# Pairing a Strand with TsaE: Notes on a Minibinder

Target, TsaE from Cyanobacteriota: MAATVCLSLGSAPALQKVAERLAVALFPGSVLCLSGDLGVGKTTFVQGLGRGLGCPTAPTSPTFSLIDEHLGGRLPLYHVDLYRLTPEQVPALHLEAYLSAQEFPPGVLAVEWPERLPRPFAECLYLRLALDETDRDGRSLTVESWGDRHGALLLDWLSP

Starting binder, 88 residues: GLEVILDVELNGNTLEVEMELKDGVWDVTVEPIDDPDADFEWEILSESPEGITVRLTSYGPDGTTKTKEIPVGGEIFDVPNASSLTIN

Backbone model:
């Protein structure tokens, strides 16, 4: 099952509310790829995810640390920022280890700047944030699901 | 506004369901993807600016009937530029 959702959002608080709601539906092994230009709200969205998971600390962009772990909520939140890396450098992070049950507790992988991945994740939600051309405060959010489990996640998010 | 596009597999048919909310009004289309002669029906069970539920019914070649209900709404419409917030 494949799903695509497009939303028009008027503010950063609206973006956080949408992310907070999505966090309710997340499962261990969820992957969220967050695409968009600097300042569009990718880290703001991740803050909403952390809030919805009940994480005690607010995420800040891990541009220099590359990966931050946010524990203490319903699921671990692994926040990744690939801005500073080339695709050839990304394998050294071993992101797949955060998806297996062997080395890390299973949780949510949130990846900023997924364009830097040498290969896209086969199973994920791919989110694109863009500024609204006609409204400086407005943003569009497009979410595409890849893989059946993430498709079901998207439907659950849409349900009342 | 909100636009949702789903590819729903039901009883051997894949149906594309498009639901768009614009200015407090829903626009729904349902079309088969793979088989233009697919045997199916659809209907809106409930509709308001706050949400919509669409039912799909697919008829199999073996005489089976399967249904799926797709609710969309609730908190996802709680954004500042939702049409229900600007209706006079």
């Amino acid at each position: 099952m494949a799903a695509t959702v497009c939303l028009s959002l008027g503010s950063a608080p609206a973006l956080q509310k949408v992310a907070e709601r999505l966090a309710v539906a997340l499962f261990p092994g969820s992957v969220l790829c967050l695409s968009g230009d600097l300042g569009v709200g990718k880290t703001t969205f991740v803050q909403g995810l952390g809030r919805g998971l009940g994480c005690p600390t607010a995420p800040t962009s891990p541009t220099f640390s590359l990966i931050d772990e946010h524990l203490g909520g319903r699921l671990p939140l692994y926040h990744v920022d690939l801005y500073r890396l080339t695709p050839e450098q990304v394998p050294a992070l071993h992101l797949e280890a955060y998806l297996s049950a062997q080395e890390f507790p299973p949780g949510v992988l949130a990846v900023e700047w997924p364009e830097r991945l040498p290969r896209p994740f086969a199973e994920c939600l791919y989110l694109r944030l863009a500024l609204d051309e006609t409204d400086r405060d407005g943003r569009s959010l497009t979410v595409e699901s890849w893989g059946d489990r993430h498709g079901a996640l998207l439907l659950d998010w849409l349900s009342p | 506004g909100l636009e949702v596009i789903l590819d729903v597999e039901l009883n051997g048919n894949t149906l594309e369901v498009e639901m768009e909310l614009k200015d407090g009004v829903w626009d729904v289309t349902v079309e088969p993807i793979d088989d233009p002669d697919a045997d199916f029906e659809w209907e809106i069970l409930s509709e308001s600016p706050e949400g919509i539920t669409v039912r799909l019914t697919s008829y199999g070649p073996d005489g089976t009937t399967k249904t799926k209900e797709i609710p969309v709404g609730g908190e996802i419409f709680d954004v500042p530029n939702a049409s229900s917030l600007t209706i006079n």

TsaE is a bacterial ATPase that takes part in making the tRNA modification t6A. The structures and the binding outcomes below were all computed, none was measured, and they remain plausible predictions.

## The site

The target offers an edge strand, Ala2 to Ser8, flanked by helix residues Lys17, Val18 and Arg21 and by the chain's end, Leu155 to Pro160. Much of this surface is nonpolar.

The binder's first strand lay along that edge. Its Gly1, Glu3, Ile5 and Asp7 made backbone hydrogen bonds with the target's Ser8, Cys6, Thr4 and Ala2. Between them, binder Leu2 sat against Leu7, Val4 against Val5 and Leu158, and Leu6 against Ala3 and Leu155. A second patch, near binder residues 71 to 79, met the target's C-terminal end and Ala14.

Each trial below was built on the best design so far and compared with it.

## Trial 1: L2D/L6V/D7S

All three replacements fell in the first strand. Leu2 had covered the target's Leu7, Leu6 had covered Ala3 and Leu155, and Asp7 had paired with Ala2 through its backbone while also touching it.

Predicted consequence of L2D/L6V/D7S: much weakened binding. The best design so far was kept. The model no longer placed the binder reliably, so no new contacts can be read. One likely factor is the charged aspartate at position 2, a poor partner for a leucine, but the three changes were not separated.

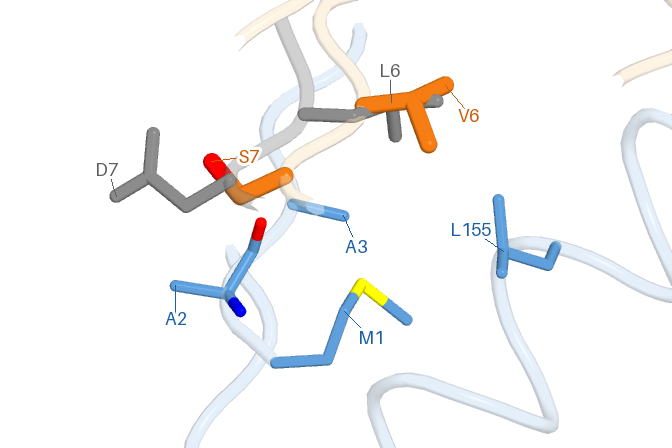
Close-up of L6V and D7S, the variant laid onto the earlier design's pose, with the old side chains gray, the new ones orange and the target's Met1, Ala2, Ala3 and Leu155 blue. Throughout, dashed lines are the polar contacts of just the one model drawn; the text counts only contacts that most of the models share.

## Trial 2: E75D

Glu75 sits in a loop and had no lasting contact with the target. Aspartate keeps the negative charge on a shorter side chain.

The interface with the target after E75D is predicted to be about as stable as before, and the replacement was not carried forward. Asp75 made no lasting contact either, which probably explains the small effect.

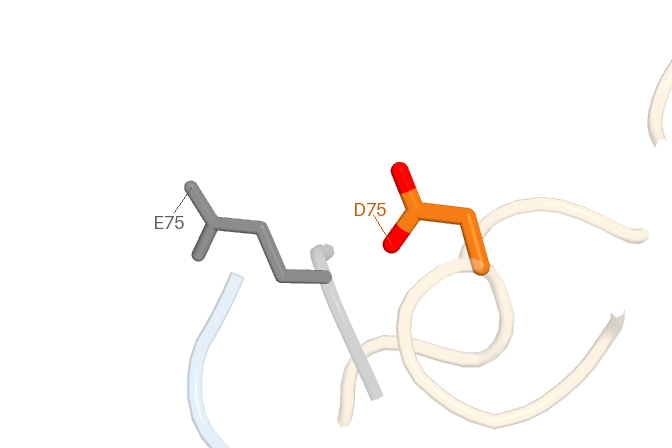
Close-up of E75D, the old binder laid onto the new pose, with no target residue close enough to be drawn.

## Trial 3: M19V/G73I/G74E

Met19 and Gly74 had no steady contact with the target. Gly73, in the sixth strand, shared a backbone hydrogen bond with the target's Leu158.

M19V/G73I/G74E appears, by prediction, to impair binding to the target severely, so the best design so far stood. No dependable placement remained to examine. Isoleucine is far bulkier than glycine and may not have fitted so close to the target, though the other two changes could have contributed.

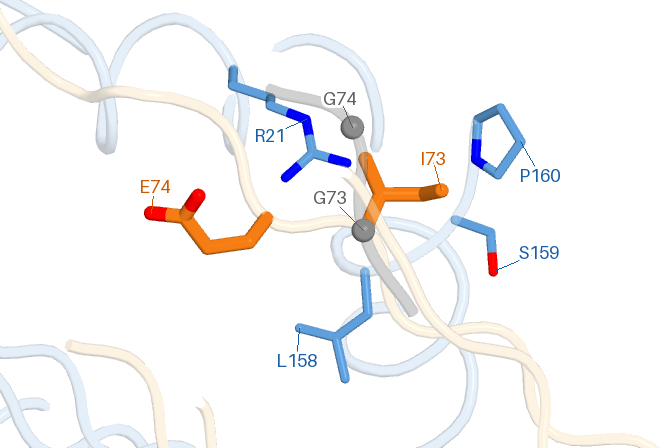
Close-up of G73I and G74E with the target's Arg21, Leu158, Ser159 and Pro160.

## Trial 4: I5T/L6S/G74N

Ile5 paired with the target's Thr4 through its backbone, and Leu6 covered Ala3 and Leu155. Gly74 had no steady contact.

Predicted consequence of I5T/L6S/G74N: binding weakened by a wide margin, with nothing carried forward. Again the model gave no trustworthy arrangement. Serine is small and polar, so it probably could not replace leucine's nonpolar cover at position 6. The trial cannot say how much each change mattered.

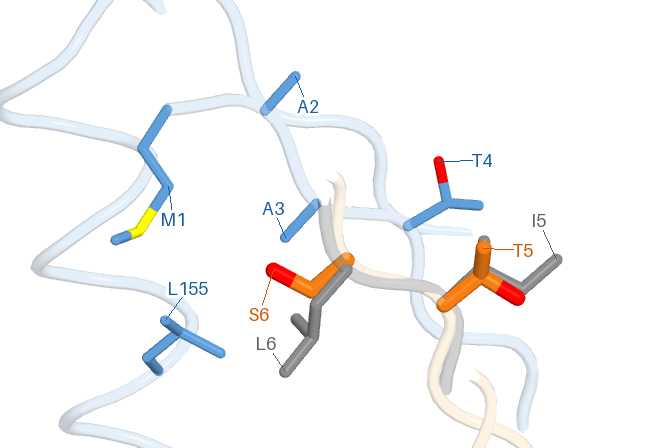
Close-up of I5T and L6S with the target's Met1, Ala2, Ala3, Thr4 and Leu155.

## Trial 5: L2M/E75N/P80N

Leu2 was again the contact residue here, resting on the target's Leu7. Glu75 and Pro80, both in loops, had no steady contact.

The interface with the target after L2M/E75N/P80N is predicted to be roughly as stable as before, and the best design so far did not change. Met2 still covered Leu7, Asn75 touched nothing lasting, and Asn80 only grazed Gly10. Methionine is nonpolar like leucine, which likely let it do the same job.

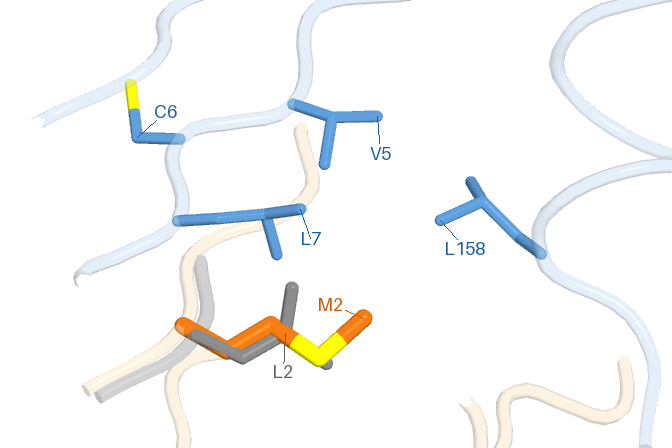
Close-up of L2M with the target's Val5, Cys6, Leu7 and Leu158.

## Trial 6: L2F/V72Q/V79E

Leu2 covered the target's Leu7, Val72 lightly touched Leu158 and Pro160, and Val79 rested on Ala14.

L2F/V72Q/V79E appears to impair binding to the target badly, according to the prediction, and was dropped. The binder's position became too uncertain to read contacts from. Two of the replacements put polar or charged groups where nonpolar side chains had met nonpolar residues, a probable cost. Phenylalanine's extra size at position 2 may also have counted.

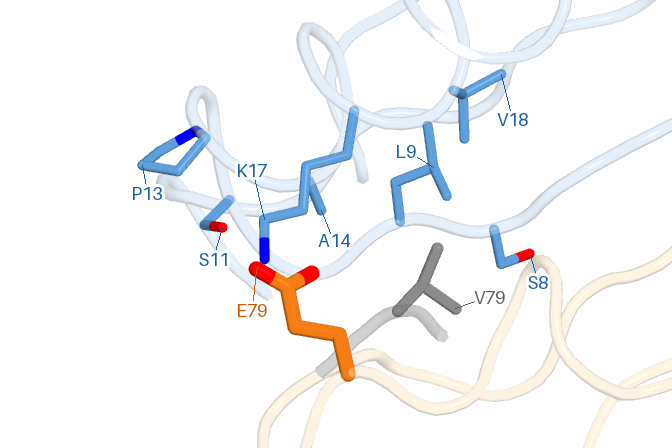
Close-up of V79E with the target's Ser8, Leu9, Ser11, Pro13, Ala14, Lys17 and Val18.

## Trial 7: G73S

This trial changed Gly73 alone. Its backbone hydrogen bond with the target's Leu158 was its only listed contact.

Predicted consequence of G73S: strengthened binding. Serine was carried forward as part of the new best design so far. Ser73 kept the bond with Leu158 and also rested against Pro160. A small side chain probably added contact here without crowding the strand, and since nothing else changed, the predicted gain belongs to this replacement.

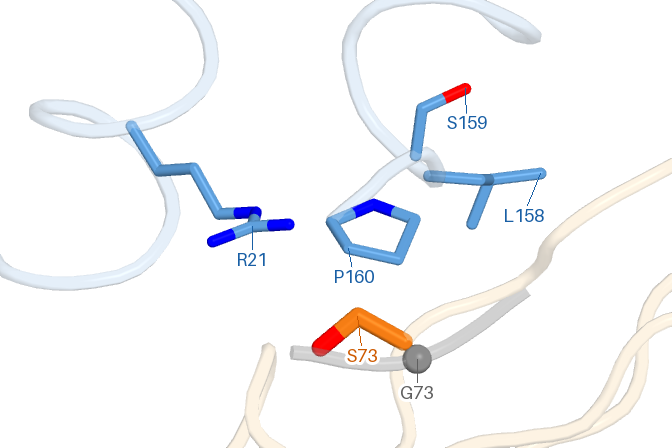
Close-up of G73S with the target's Arg21, Leu158, Ser159 and Pro160.

## Trial 8: V8F/I44V/K68R

Val8, at the end of the first strand, and Lys68, in the sixth, each only brushed the target's Met1. Ile44 had no steady contact.

The interface with the target after V8F/I44V/K68R is predicted to be about as stable as before, so none of the three was kept. Phe8 now lay against Met1 and Leu155, while Arg68 grazed Leu155. The larger aromatic ring found nonpolar partners, yet the contacts do not show why this brought no predicted gain.

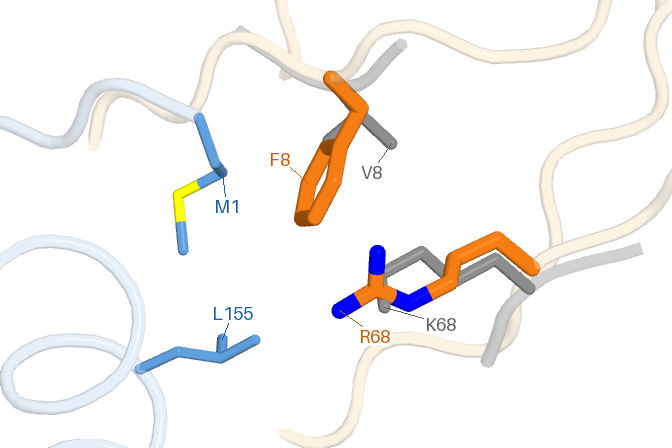
Close-up of V8F and K68R with the target's Met1 and Leu155.

## Trial 9: D7E/V8F/V72I

Asp7 paired with the target's Ala2 through its backbone. Val8 brushed Met1, and Val72 lightly touched Leu158 and Pro160.

D7E/V8F/V72I appears to have no clear effect on predicted binding to the target, and the best design so far remained. Glu7 kept the backbone bond, Phe8 covered Met1 and Leu155, and Ile72 settled on Leu158. Glutamate keeps aspartate's charge, and the other two stay nonpolar, which may be why the set was tolerated.

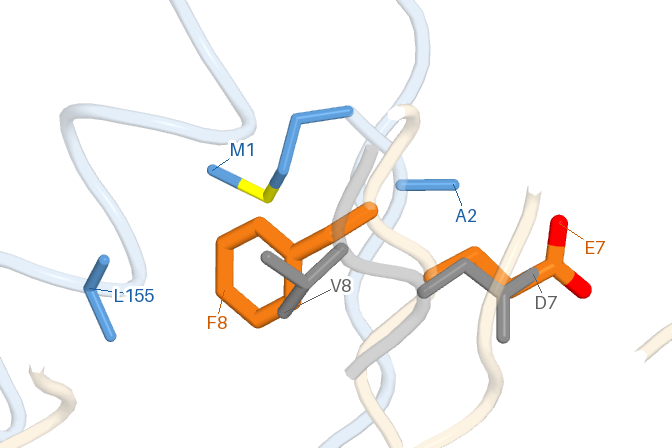
Close-up of D7E and V8F with the target's Met1, Ala2 and Leu155.

## Trial 10: P71Q/S73Q/V79L

Pro71 rested on the target's Pro160. Ser73 held its bond with Leu158 and its contact with Pro160, and Val79 brushed Lys17.

Predicted consequence of P71Q/S73Q/V79L: weakened binding, so Pro71, Ser73 and Val79 stayed. Yet contacts were gained. The side chain of Gln73 bonded to Arg21 and to the backbone of Trp157 and Ser159, the backbone of Gln71 bonded to Ser159, and Leu79 covered Ala14 and Lys17. Meanwhile binder Leu6 lost Leu155 and Ile76 lost Trp157. Those nonpolar losses may have outweighed the new hydrogen bonds.

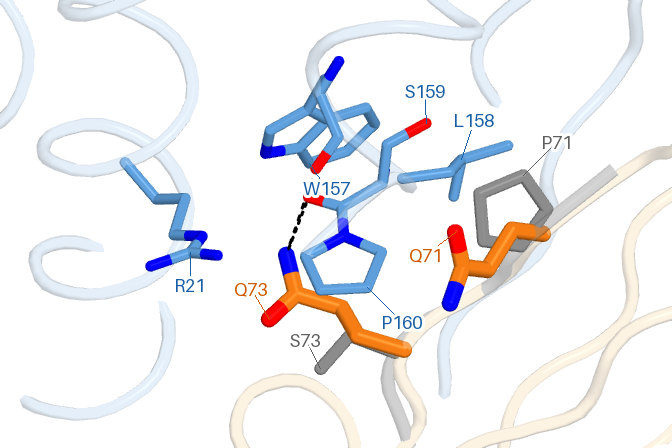
Close-up of P71Q and S73Q with the target's Arg21, Trp157, Leu158, Ser159 and Pro160.

## Trial 11: L2P/V4L/V79F

Leu2 covered the target's Leu7, Val4 sat against Val5 and Leu158, and Val79 brushed Lys17.

The interface with the target after L2P/V4L/V79F is predicted to be far less stable, and the variant was set aside. No reliable pose survived. Proline fits poorly within a strand, so L2P is a reasonable suspect, though not a proven one.

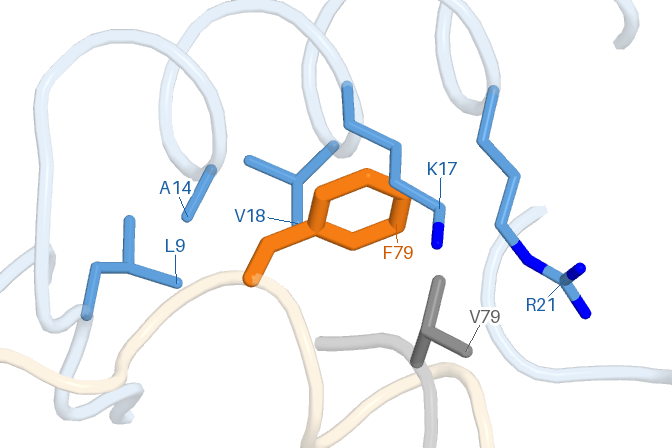
Close-up of V79F, the variant laid onto the earlier design's pose, with the target's Leu9, Ala14, Lys17, Val18 and Arg21.

## Trial 12: E3I/V4A/S73L

Glu3 paired with the target's Cys6 through its backbone, and Val4 covered Val5 and Leu158. Ser73 bonded with Leu158 and touched Pro160.

E3I/V4A/S73L appears, in the model, to impair binding to the target greatly, and the best design so far held its place. The binder could not be placed with any certainty. Leucine at position 73 is much bulkier than serine and may have crowded the site, but alanine's thinner cover at position 4 is another candidate.

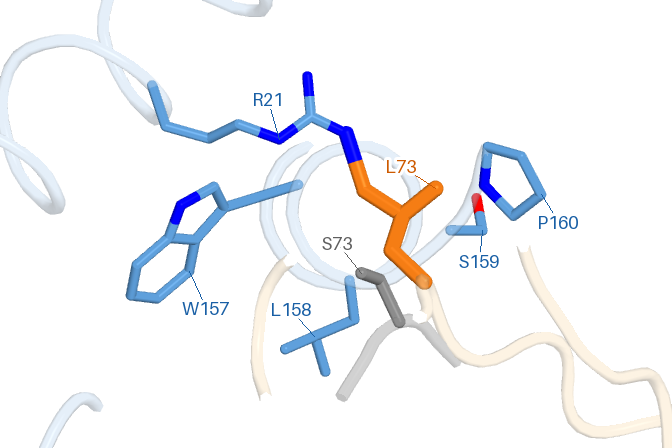
Close-up of S73L with the target's Arg21, Trp157, Leu158, Ser159 and Pro160.

## Trial 13: E3M/V72I/F77V

Glu3 again supplied its backbone bond with the target's Cys6. Val72 lightly touched Leu158 and Pro160, and Phe77, in a loop, covered Leu7.

Predicted consequence of E3M/V72I/F77V: preserved binding, with no replacement carried forward. Met3 kept the bond with Cys6, and Ile72 lay on Leu158, but Val77 made no steady contact. The firmer contact at 72 may have offset the one lost at 77.

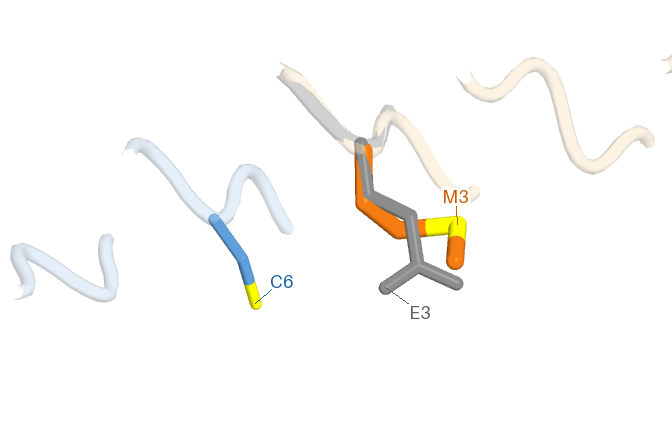
Close-up of E3M with the target's Cys6.

## Trial 14: V4L/L6F/P71N

Val4 covered the target's Val5 and Leu158, Leu6 covered Ala3 and Leu155, and Pro71 rested on Pro160.

The interface with the target after V4L/L6F/P71N is predicted to be much less stable, and all three were discarded. The model again lost its hold on the complex. The larger side chains at positions 4 and 6 may not have fitted against the target's strand, but Asn71 clouds the reading.

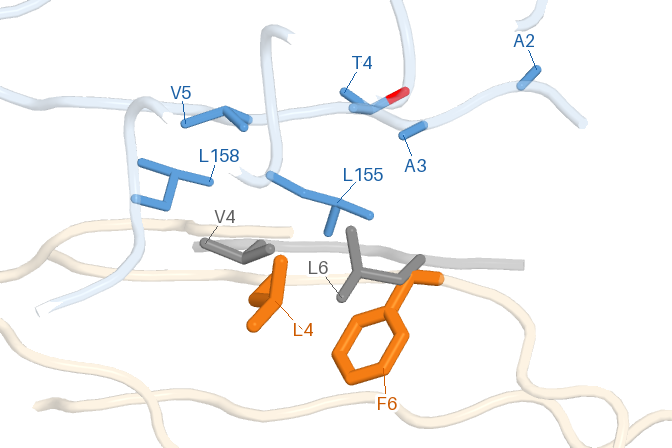
Close-up of V4L and L6F with the target's Ala2, Ala3, Thr4, Val5, Leu155 and Leu158.

## Trial 15: E3L/D7E/V8F

Glu3 and Asp7 paired through their backbones with the target's Cys6 and Ala2. Val8 brushed Met1.

E3L/D7E/V8F appears to improve predicted binding to the target, and all three replacements joined the best design so far. Both backbone bonds stayed. Leu3 also lay against Cys6 and Phe8 against Met1, although binder Leu6 lost Leu155. Leucine suits Cys6 better than a charged glutamate does, a likely help. D7E and V8F had brought no gain alongside V72I, which points towards E3L without isolating it.

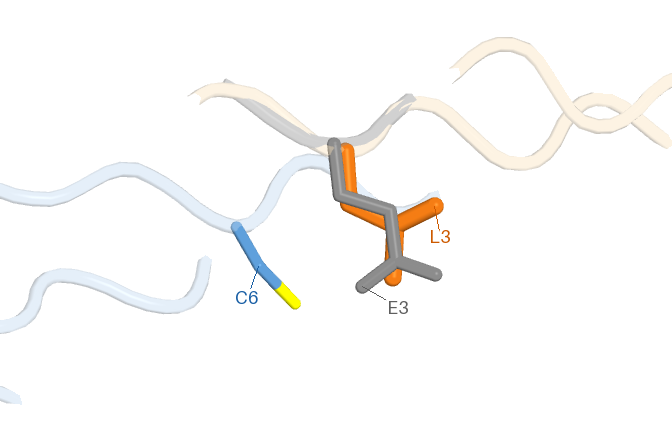
Close-up of E3L with the target's Cys6.

## Trial 16: E75R/V79D/L85S

Glu75 and Leu85 had no steady contact with the target, while Val79 rested on Ala14 and Lys17.

The interface with the target after E75R/V79D/L85S is predicted to be about as stable as before, and the set was not adopted. Asp79 kept Ala14 but no longer covered Lys17, and Arg75 and Ser85 touched nothing steadily. Nearby, Ile76 gained Leu158 as Phe77 lost Trp157, an exchange that may roughly balance.

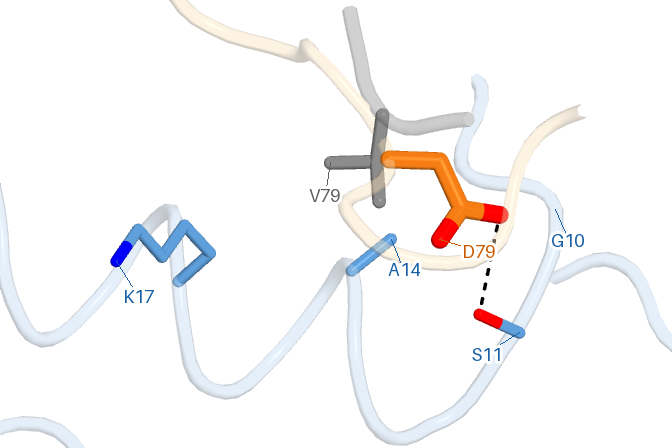
Close-up of V79D with the target's Gly10, Ser11, Ala14 and Lys17.

## Trial 17: N13I/S58A/L85S

Asn13 and Ser58, in the second and fifth strands, and Leu85, in the helix, all lacked steady contact with the target.

Predicted consequence of N13I/S58A/L85S: strengthened binding, and all three were carried forward. None of the new residues touched the target steadily either, so the contacts do not explain the gain. L85S had already appeared in a set that brought no improvement, but the three were never tested apart.

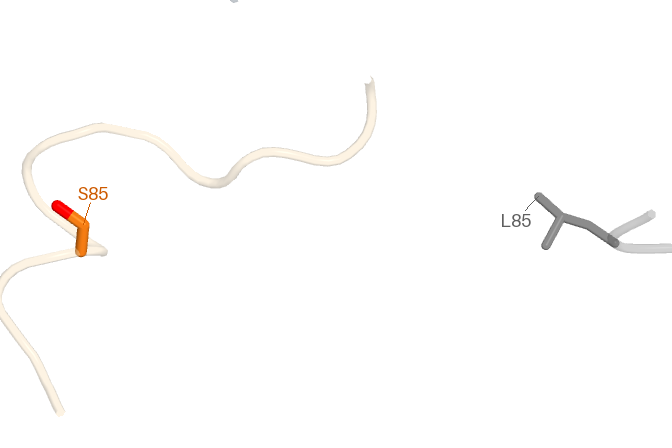
Close-up of L85S, the old binder laid onto the new pose, with no target residue close enough to be drawn.

## The best design overall

The design from Trial 17 was the best overall, and its predicted binding was far better than the starting binder's. It carries E3L, D7E, V8F, N13I, S58A, G73S and L85S.

Final binder: GLLVILEFELNGITLEVEMELKDGVWDVTVEPIDDPDADFEWEILSESPEGITVRLTAYGPDGTTKTKEIPVSGEIFDVPNASSSTIN

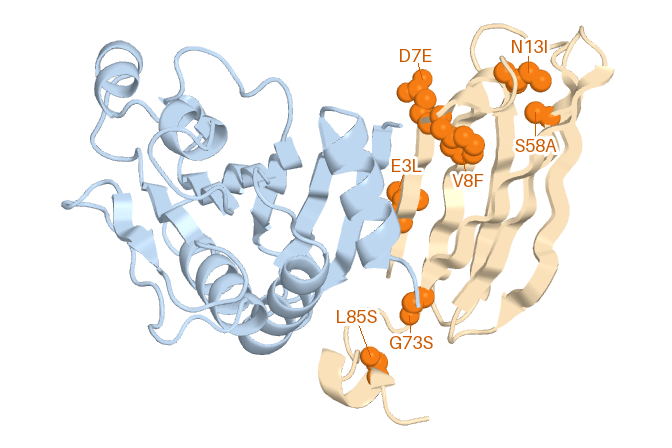
The whole final complex, with the target pale blue, the binder pale orange and the side chains that differ from the start shown as orange spheres.

## What this target wants from a binder

The predictions favor a binder strand that pairs with the target's Ala2 to Ser8 through its backbone, with nonpolar side chains covering the surface around it. At position 2, leucine or methionine served against Leu7, while sets containing aspartate, phenylalanine or proline failed. Valine at 4 and leucine at 6 are best left alone, since every set that changed them did much worse, though always in company.

Position 3 accepted methionine and probably gained from leucine. Position 7 tolerated glutamate, and position 8 accepted phenylalanine against Met1.

At the second patch, position 73 wants a small side chain. Serine alone gave a predicted gain, while sets with glutamine, leucine or isoleucine lost ground. Proline at 71 is the safer choice beside Pro160, and position 72 took isoleucine well, whereas the set with glutamine there failed. Position 75, which never touched the target steadily, was forgiving.

What to avoid, then, is charge or proline at position 2, bulk at 73, and trading nonpolar cover for extra hydrogen bonds without checking what is lost. The gain from N13I/S58A/L85S is a reminder that residues away from the interface can matter in the predictions too, even when the contacts do not say why.